# Side-chain substitutions in a minibinder against a Leptospira DUF218 protein

## The starting design and its pose

The starting design was a 93-residue, three-helix minibinder modelled against a DUF218 domain-containing protein from Leptospira, possibly a single domain of it. All structures and effects on binding described here were computed, and would need to be confirmed by experiment.

Target sequence: MHSNVALVLGNKVELNGLPSDRLKARLDRTVYLYQSNLIQKIIVSGGMGKEGFDEARVMKDYLIKQGIDSNHITPDNQGYTTEKSAKNLKVILDSNFKESILIISQYYHLNRAAFLVRKAGFLNVKTSFARYLEFRDFYSIFRETVALPYVMIFN

Starting binder sequence: DIEEILDKLEDMLDDLEDLKKEIKEIKKKKKKKKDDDEDVEKEVKKLEKKMEEDQKEFFPAMMELIEKVAKNSDFKKAMKINLESFLEAIRQS

Backbone model:
């Protein structure tokens, strides 16, 4: 599977300024795909967390530390919601809707994220989930089960 | 608004996760040092009380959400989709 652009969706940054285990798993998946030449450009999208960290900056710094060329990483620090991240992707890519997009997040989030990125206009959307499982996932599956039909009905 | 309830539930879960980690670290430090510091015990009790208060708020909010969506057929369809995603994630792990 090959996509030109990865959209990596943000998640919690810990009090010590490092990615949470969930966010780290998203970033580690991104590193793997980049090193495998399955993605070429990376957009990291997040907001300002409750602790005051710029999620996109934390994500970019992590990827650079893992050896990814900083010129291939574009931060979006206004991605406070999945919908905003999808809309900002349109702006960042200059409305190039034929661009091949690979969305990277937790498995339970990807159905909603893909819907919103396709709704923004993108024609070639694929997903890749972070390799991370935890007990909190049962809550997250429930949350996304509510959120998915909501965005489909009211958007 | 369902979105506000979902955001509130996510924030509560993040807060509970943070409190749990903080309590664990304080207890780990106390165990290693055999420290009977009264201020450390007060801090642990304060955090445990806050965690209990957050848990009390979480369950009613969750029940409210369940009532709003339980009869919706789109919820059943979305549950099937997301459970299939979960099973795929397990299979590839």
């Amino acid at each position: 599977m090959h996509s030109n652009v990865a959209l990596v969706l943000g998640n919690k940054v810990e009090l010590n300024g490092l990615p949470s285990d969930r966010l780290k798993a998203r970033l580690d998946r991104t590193v793997y795909l980049y090193q495998s030449n399955l993605i070429q450009k990376i957009i990291v999208s997040g907001g300002m967390g409750k602790e005051g960290f710029d999620e996109a900056r934390v994500m970019k710094d992590y990827l650079i530390k893992q050896g990814i060329d900083s010129n291939h990483i574009t931060p979006d620090n206004q991605g406070y919601t999945t919908e905003k991240s999808a809309k900002n992707l349109k702006v960042i890519l200059d409305s190039n809707f034929k661009e091949s997009i690979l969305i990277i997040s937790q498995y339970y989030h990807l159905n909603r994220a893909a819907f919103l990125v396709r709704k923004a206009g993108f024609l070639n959307v694929k997903t890749s989930f972070a390799r991370y499982l935890e007990f909190r996932d049962f809550y997250s599956i429930f949350r996304e089960t509510v959120a998915l039909p909501y965005v489909m009905i009211f958007n | 608004d369902i979105e506000e309830i979902l955001d509130k539930l996510e924030d509560m879960l993040d807060d509970l996760e943070d409190l749990k980690k903080e309590i664990k670290e304080i207890k780990k430090k106390k165990k290693k040092k055999k420290d009977d510091d009264e201020d450390v015990e007060k801090e642990v009790k304060k955090l445990e009380k806050k965690m209990e208060e957050d848990q009390k708020e979480f369950f009613p909010a969750m029940m409210e959400l369940i009532e709003k969506v339980a009869k919706n057929s789109d919820f059943k369809k979305a549950m099937k989709i997301n459970l299939e995603s979960f099973l795929e994630a397990i299979r590839q792990s």

The binder lay along a largely hydrophobic helical stretch of the target, from Phe138 to Tyr150. Helix 1 set leucines against it and extended acidic side chains toward target Arg22, Arg136 and Arg143. Helix 2 covered target Phe142, while helix 3 ran from target Pro149 past Asn111 to Tyr107 and Phe129.

Each variant was built on the working design, the best found up to that point, and compared with it. Substituted residues always belong to the binder.

## The faces of helices 1 and 2

The first variant combined p.Leu13Tyr and p.Leu65Tyr. Leu13 had rested against target Arg136 and Tyr139, and Leu65 against target Phe142 and Val146. The pair was computed to be strongly unfavorable. No reliable pose emerged, possibly because the larger, hydroxyl-bearing rings did not fit where the leucines had sat.

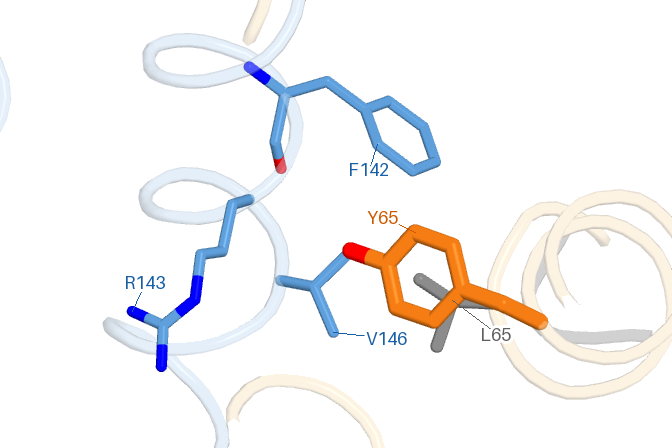
The p.Leu65Tyr substitution, laid onto the earlier pose, near target Phe142, Arg143 and Val146, with the old side chain gray, the new one orange and target residues blue. Each close-up shows one of several predicted models, with close polar atoms joined by dashes; the description keeps to bonds found in a majority of the models.

In p.Leu6Tyr, p.Lys21Asn and p.Leu83Asp, the first leucine had contacted target Arg143, Val146 and Ala147, the lysine had paired with target Glu14, and the second leucine had grazed target Ile141. This set was also computed to be highly unfavorable. The complex could not be modelled with confidence. Crowding, a lost salt bridge and a charge in a hydrophobic setting were all plausible causes.

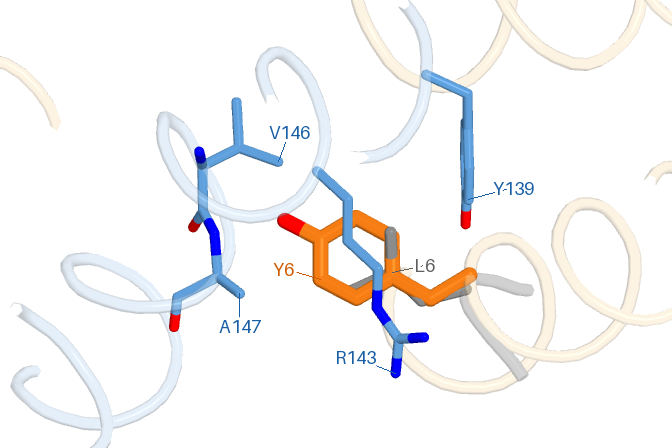
The p.Leu6Tyr substitution beside target Tyr139, Arg143, Val146 and Ala147.

The substitutions p.Glu10Met and p.Asp14Asn neutralized two acids. Glu10 had formed salt bridges with target Arg136 and Arg143, and Asp14 with target Arg22 and Arg136. The computed effect was very unfavorable, and the binder's placement became uncertain. Neither new side chain could balance an arginine's charge, suggesting that this basic patch needed acidic partners.

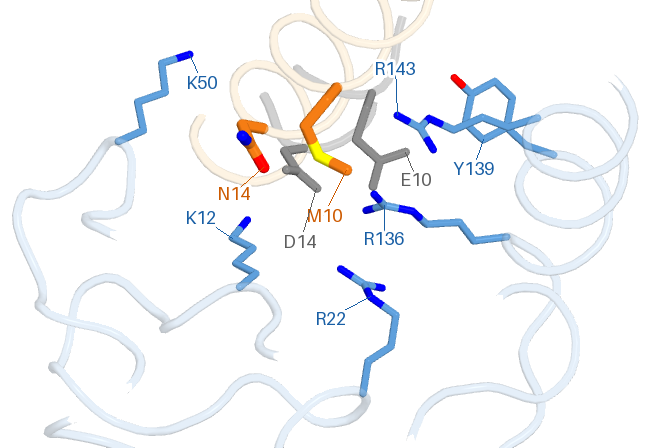
The p.Glu10Met and p.Asp14Asn substitutions, laid onto the earlier pose, near target Arg22, Arg136 and Arg143.

Next, p.Leu65Tyr, at the contact with target Phe142 and Val146, was paired with p.Ile90Val, where isoleucine had only brushed target Leu133. The variant was computed to be unfavorable and again lacked a dependable pose. Tyr65 was common to two such results and was the likelier cause, although it was never tested alone.

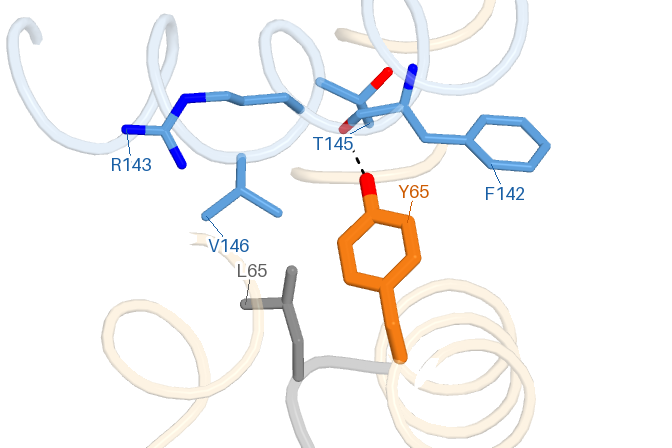
The p.Leu65Tyr substitution beside target Phe142, Arg143, Thr145 and Val146.

## The start of helix 1 and the surface around target Thr145

The single substitution p.Ile5Ala shortened a helix 1 residue that had no persistent target contact. It was computed to be favorable and entered the working design. Ala5 did not engage the target either, although binder Ile81 now reached target Leu148. The contacts offered no clear explanation, but alanine's high helix propensity may have helped.

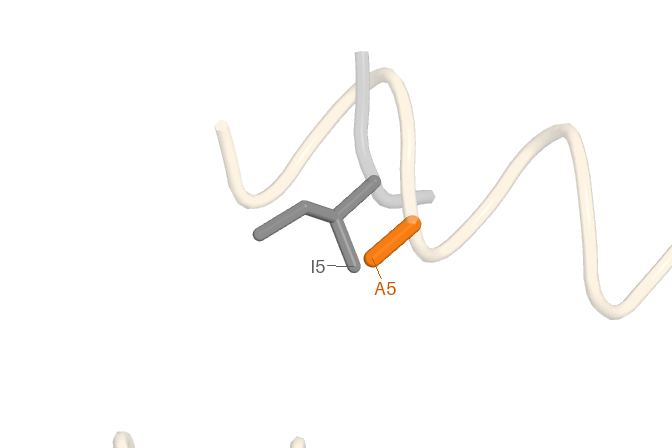
The p.Ile5Ala substitution, with no target residue close enough to be drawn.

Three substitutions followed: p.Gln55Lys, p.Val69Tyr and p.Asn82Met. Gln55 had made no lasting target contact, Val69 had touched target Phe142 and Val146, and Asn82 had hydrogen-bonded to target Asn111, Thr145 and the backbone of Glu144. Together they were computed to be favorable, and all were retained. Lys55 stayed clear of the target and Tyr69 kept the Phe142 contact, while Met82 lay among target Tyr108, Ile141, Glu144, Thr145 and Leu148. A flexible nonpolar chain may have suited this hollow better than an amide, though its contribution was not isolated.

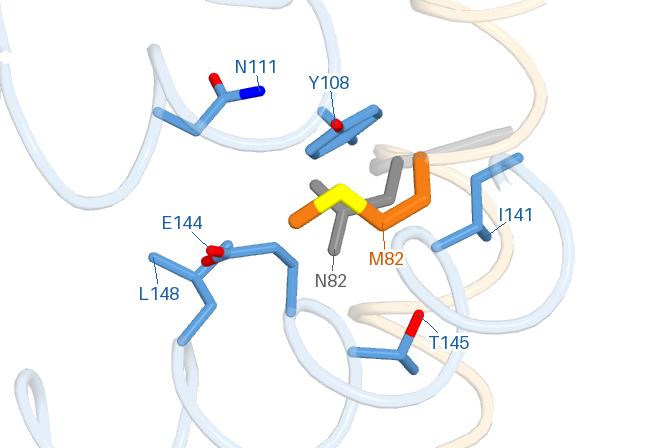
The p.Asn82Met substitution among target Tyr108, Asn111, Ile141, Glu144, Thr145 and Leu148.

## The charged face of helix 1 and the flank of helix 3

The pair p.Asp7Asn and p.Leu9Lys altered a salt bridge to target Arg143 and a nonpolar contact with target Tyr139. The computed result was strongly unfavorable. Asn7 still hydrogen-bonded to the arginine, but Lys9 left the tyrosine, and binder Leu6 lost target Tyr139 and Phe142. The lysine may have disturbed the hydrophobic seating of helix 1.

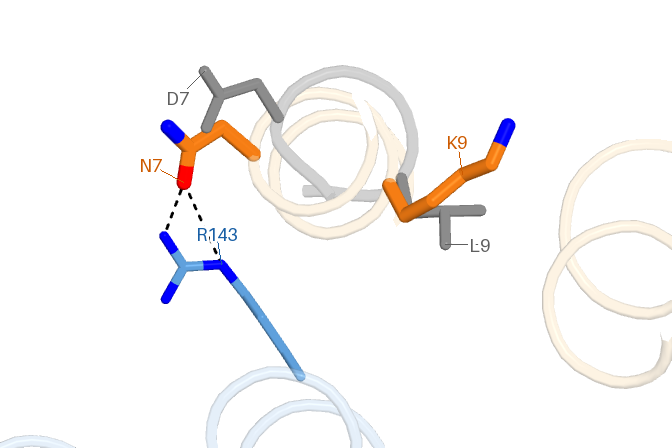
The p.Asp7Asn and p.Leu9Lys substitutions near target Arg143, with the old binder laid onto the new pose.

In p.Glu17Leu and p.Met79Gln, the glutamate had bridged target Arg22 and Arg136, despite the nearby like charge of target Glu134, and the methionine had contacted target Ile141 and Thr145. This combination was computed to be highly unfavorable. Leu17 still leaned on Arg136 without the salt bridges, and Gln79 kept only Thr145. Each change probably removed chemistry that had complemented its site.

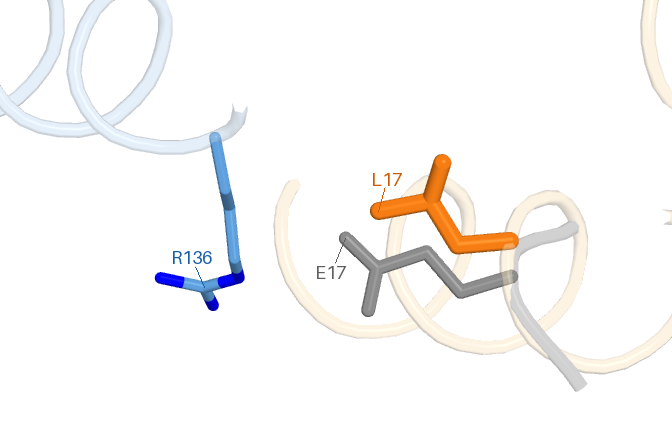
The p.Glu17Leu substitution beside target Arg136, with the old binder laid onto the new pose.

Another variant carried p.Asp7Trp, p.Ile66Met and p.Ala89Ile. Asp7 had paired with target Arg143, Ile66 had touched target Phe142, and Ala89 had faced target Tyr107 and Phe129. Its computed effect was unfavorable. Trp7 found no stable partner, Met66 kept its contact, and Ile89 additionally reached target Leu133. Binder Met79 and Glu88 lost target Ile141 and Phe129, respectively, so the added bulk may have shifted helix 3.

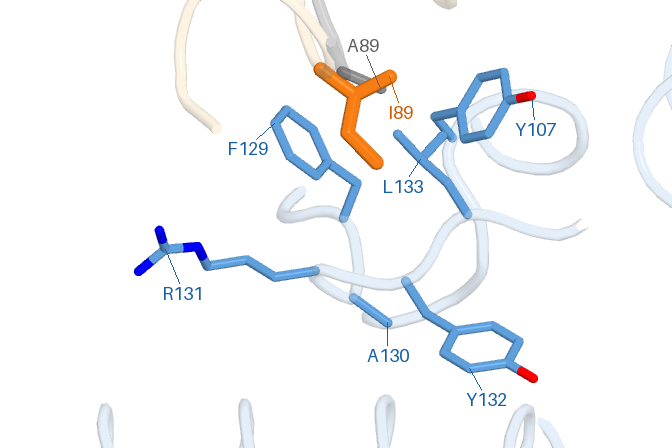
The p.Ala89Ile substitution near target Tyr107, Phe129 and Leu133.

The substitutions p.Lys21Glu and p.Glu88Asp reversed a charge that had paired with target Glu14 and shortened a side chain lying against target Phe129. They were computed to be unfavorable. Glu21 lost its partner, presumably through charge repulsion, and Asp88 scarcely reached the ring.

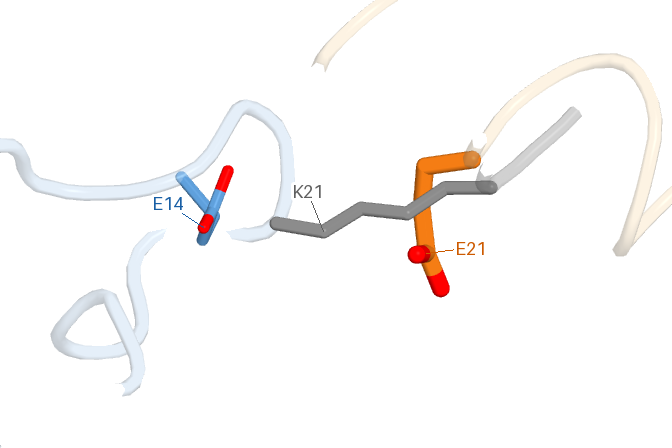
The p.Lys21Glu substitution near target Glu14.

## The middle of helix 3 and the arginine patch

In helix 3, p.Ala78Thr and p.Ser85Asn enlarged two small residues. Ala78 had touched target Thr145 and Pro149, and Ser85 had hydrogen-bonded to target Asn111. The pair was computed to be favorable and joined the working design. Thr78 also reached target Leu148, Asn85 preserved the hydrogen bond, and binder Tyr69 picked up target Val146. The modest extra volume probably filled the interface more closely.

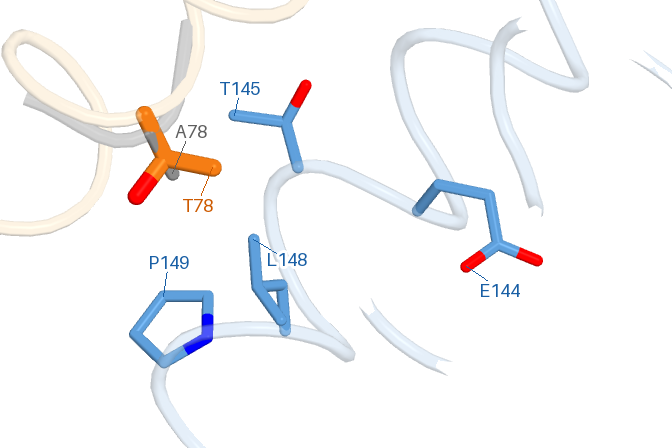
The p.Ala78Thr substitution beside target Glu144, Thr145, Leu148 and Pro149.

The set p.Asp11Met, p.Leu13Pro and p.Glu17Ala fell within helix 1. Asp11 had paired with target Lys50, Leu13 had contacted target Arg136 and Tyr139, and Glu17 had formed salt bridges with target Lys12, Arg22 and Arg136. A very unfavorable effect was computed, with no trustworthy pose. Proline probably disrupted the helix, compounding the loss of the acids.

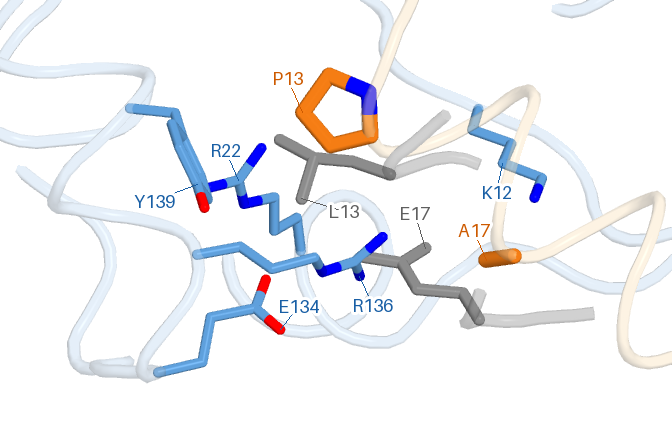
The p.Glu17Ala and p.Leu13Pro substitutions near target Lys12, Arg22, Arg136 and Tyr139.

With p.Leu6Ile, p.Met79Phe and p.Met82Gln, three hydrophobic contacts changed at once. Leu6 had lain against target Tyr139, Phe142 and Arg143, Met79 against target Ile141 and Thr145, and Met82 in the hollow between target Tyr108 and Leu148. The variant was computed to be strongly unfavorable. Ile6 only skimmed Tyr139, and binder Asp7 lost target Arg143. Phe79 kept its partners, while Gln82 hydrogen-bonded to the Tyr108 backbone but gave up Glu144, Thr145 and Leu148. Branching at position 6 and polarity at position 82 may both have loosened the fit.

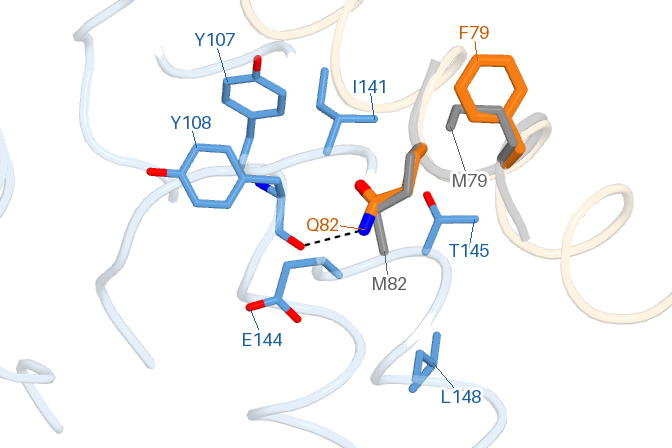
The p.Met82Gln and p.Met79Phe substitutions near target Tyr108, Ile141, Glu144, Thr145 and Leu148.

The next variant comprised p.Leu9Ser, p.Glu10Leu and p.Asp14His. Leu9 and Glu10 had touched target Tyr139, both acids had paired with target Arg136, and Glu10 had also bridged to target Arg143. The computed outcome was highly unfavorable, and the binding mode was left unresolved. This agreed with the earlier removal of both acids, although the smaller, polar Ser9 may have contributed.

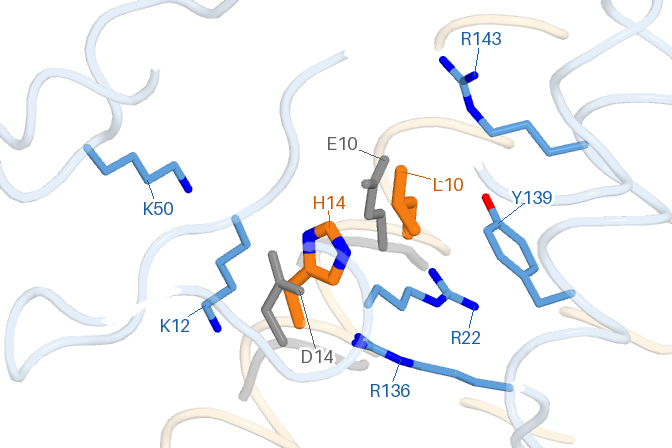
The p.Glu10Leu and p.Asp14His substitutions near target Arg22, Arg136, Tyr139 and Arg143.

The substitutions p.Met79Phe, p.Met82Leu and p.Phe86Val all replaced neighbors of target Ile141. Both methionines had also touched target Thr145, and Phe86 had reached target Tyr107 and Phe138. The combination was computed to be unfavorable. Phe79 lost Thr145, Val86 lost Phe138, and Leu82 gained target Asn111 while leaving target Tyr108, Ile141 and Leu148. Hydrophobicity alone seemed insufficient here, with length and shape also mattering.

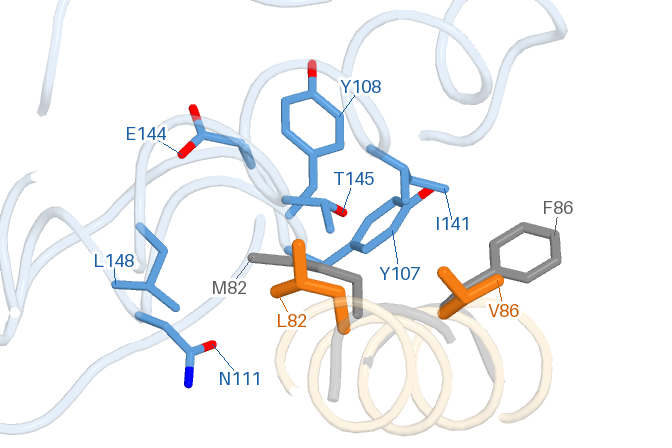
The p.Met82Leu and p.Phe86Val substitutions near target Tyr107, Tyr108, Asn111, Ile141 and Leu148.

## The rim and the aromatic contacts

The pair p.Asp7Phe and p.Glu88Arg replaced the acids beside target Arg143 and Phe129, respectively. It was computed to be essentially neutral and was not adopted. Phe7 made only glancing contact with the arginine, and Arg88 lay along the ring as glutamate had. Unless the effects cancelled, the Asp7 salt bridge was dispensable, pointing to the accompanying substitutions in earlier position 7 variants. At position 88, length seemed more important than charge.

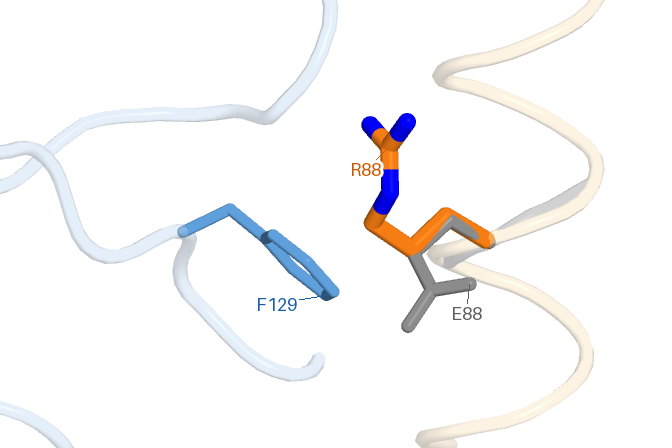
The p.Glu88Arg substitution beside target Phe129.

In p.Met62Trp and p.Phe75Tyr, the methionine had contacted target Tyr139 and Phe142, and the phenylalanine target Phe142, Thr145 and Val146. The computed effect was unfavorable. Trp62 extended to target Phe138, but Tyr75 exchanged Phe142 for target Pro149, and binder Glu10 lost target Tyr139. The space around Phe142 may have been too tight for the extra bulk or the hydroxyl.

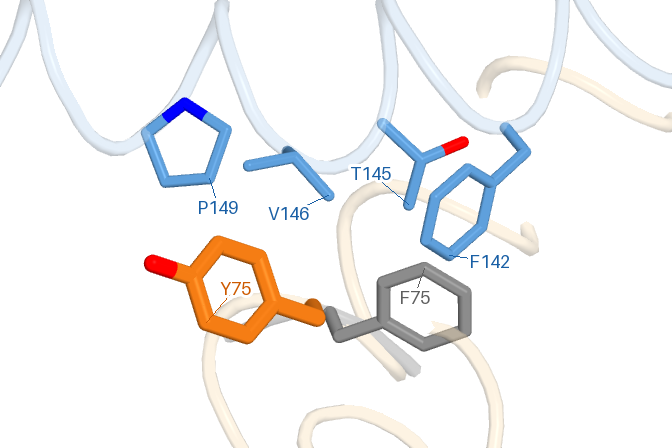
The p.Phe75Tyr substitution among target Phe142, Thr145, Val146 and Pro149.

The substitutions p.Glu3Phe and p.Phe86Leu lay at opposite ends of the chain. Glu3 no longer had a consistent target contact in the working design, whereas Phe86 touched target Tyr107, Phe138 and Ile141. The variant was computed to be favorable and became the working design. Phe3 covered target Val146, Ala147 and Tyr150, and Leu86 kept Tyr107 and Ile141. Burial of nonpolar surface by Phe3 was a plausible reason, though the two changes were not separated.

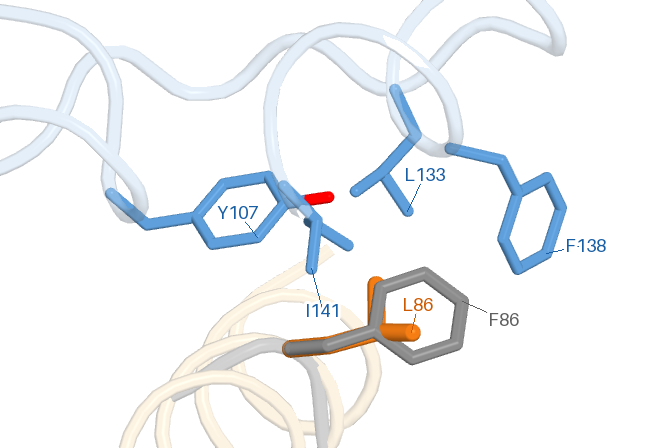
The p.Phe86Leu substitution near target Tyr107, Leu133, Phe138 and Ile141.

## The resulting complex

The best design overall carried p.Glu3Phe, p.Ile5Ala, p.Gln55Lys, p.Val69Tyr, p.Ala78Thr, p.Asn82Met, p.Ser85Asn and p.Phe86Leu. It was computed to be far more favorable than the starting design, with a confidently predicted interface.

Final binder sequence: DIFEALDKLEDMLDDLEDLKKEIKEIKKKKKKKKDDDEDVEKEVKKLEKKMEEDKKEFFPAMMELIEKYAKNSDFKKTMKIMLENLLEAIRQS

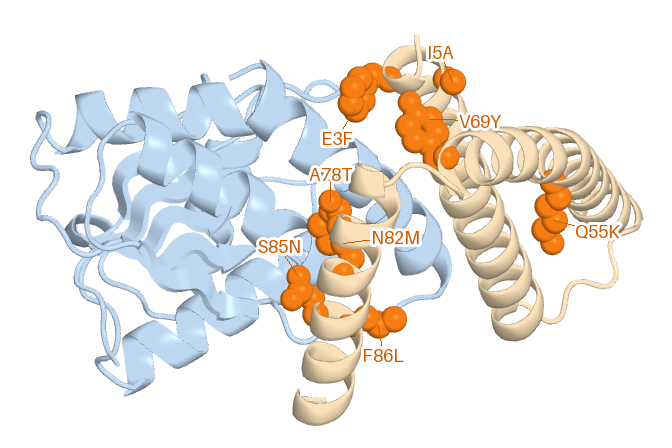
The whole final complex, with the target pale blue, the binder pale orange and side chains that differ from the start shown as orange spheres.

## What the target asks of a binder

The predictions favored a close-fitting hydrophobic face bordered by complementary charges, although most evidence came from combined substitutions. Acids at binder positions 10, 14 and 17 suited target Arg22, Arg136 and Arg143, and Lys21 suited target Glu14. Leucines at positions 6, 9, 13 and 65, with Met62 and Phe75, suited the surface around target Tyr139 and Phe142.

The favored designs had aromatic rings at binder positions 3 and 69 near target Val146, and methionines at 79 and 82 against target Ile141. They placed threonine at 78 beside target Leu148, a hydrogen-bonding residue at 85 for target Asn111, and leucine at 86 against target Tyr107. Alanine was preferred to isoleucine at position 5, while positions 7 and 88 appeared more permissive.

The predictions argued against neutralizing the acids at binder positions 10, 14 and 17, reversing the charge at 21, or placing proline within helix 1. They also disfavored polar side chains at 9, 79 and 82, and bulky rings in place of the binder's leucines at 6, 13 and 65.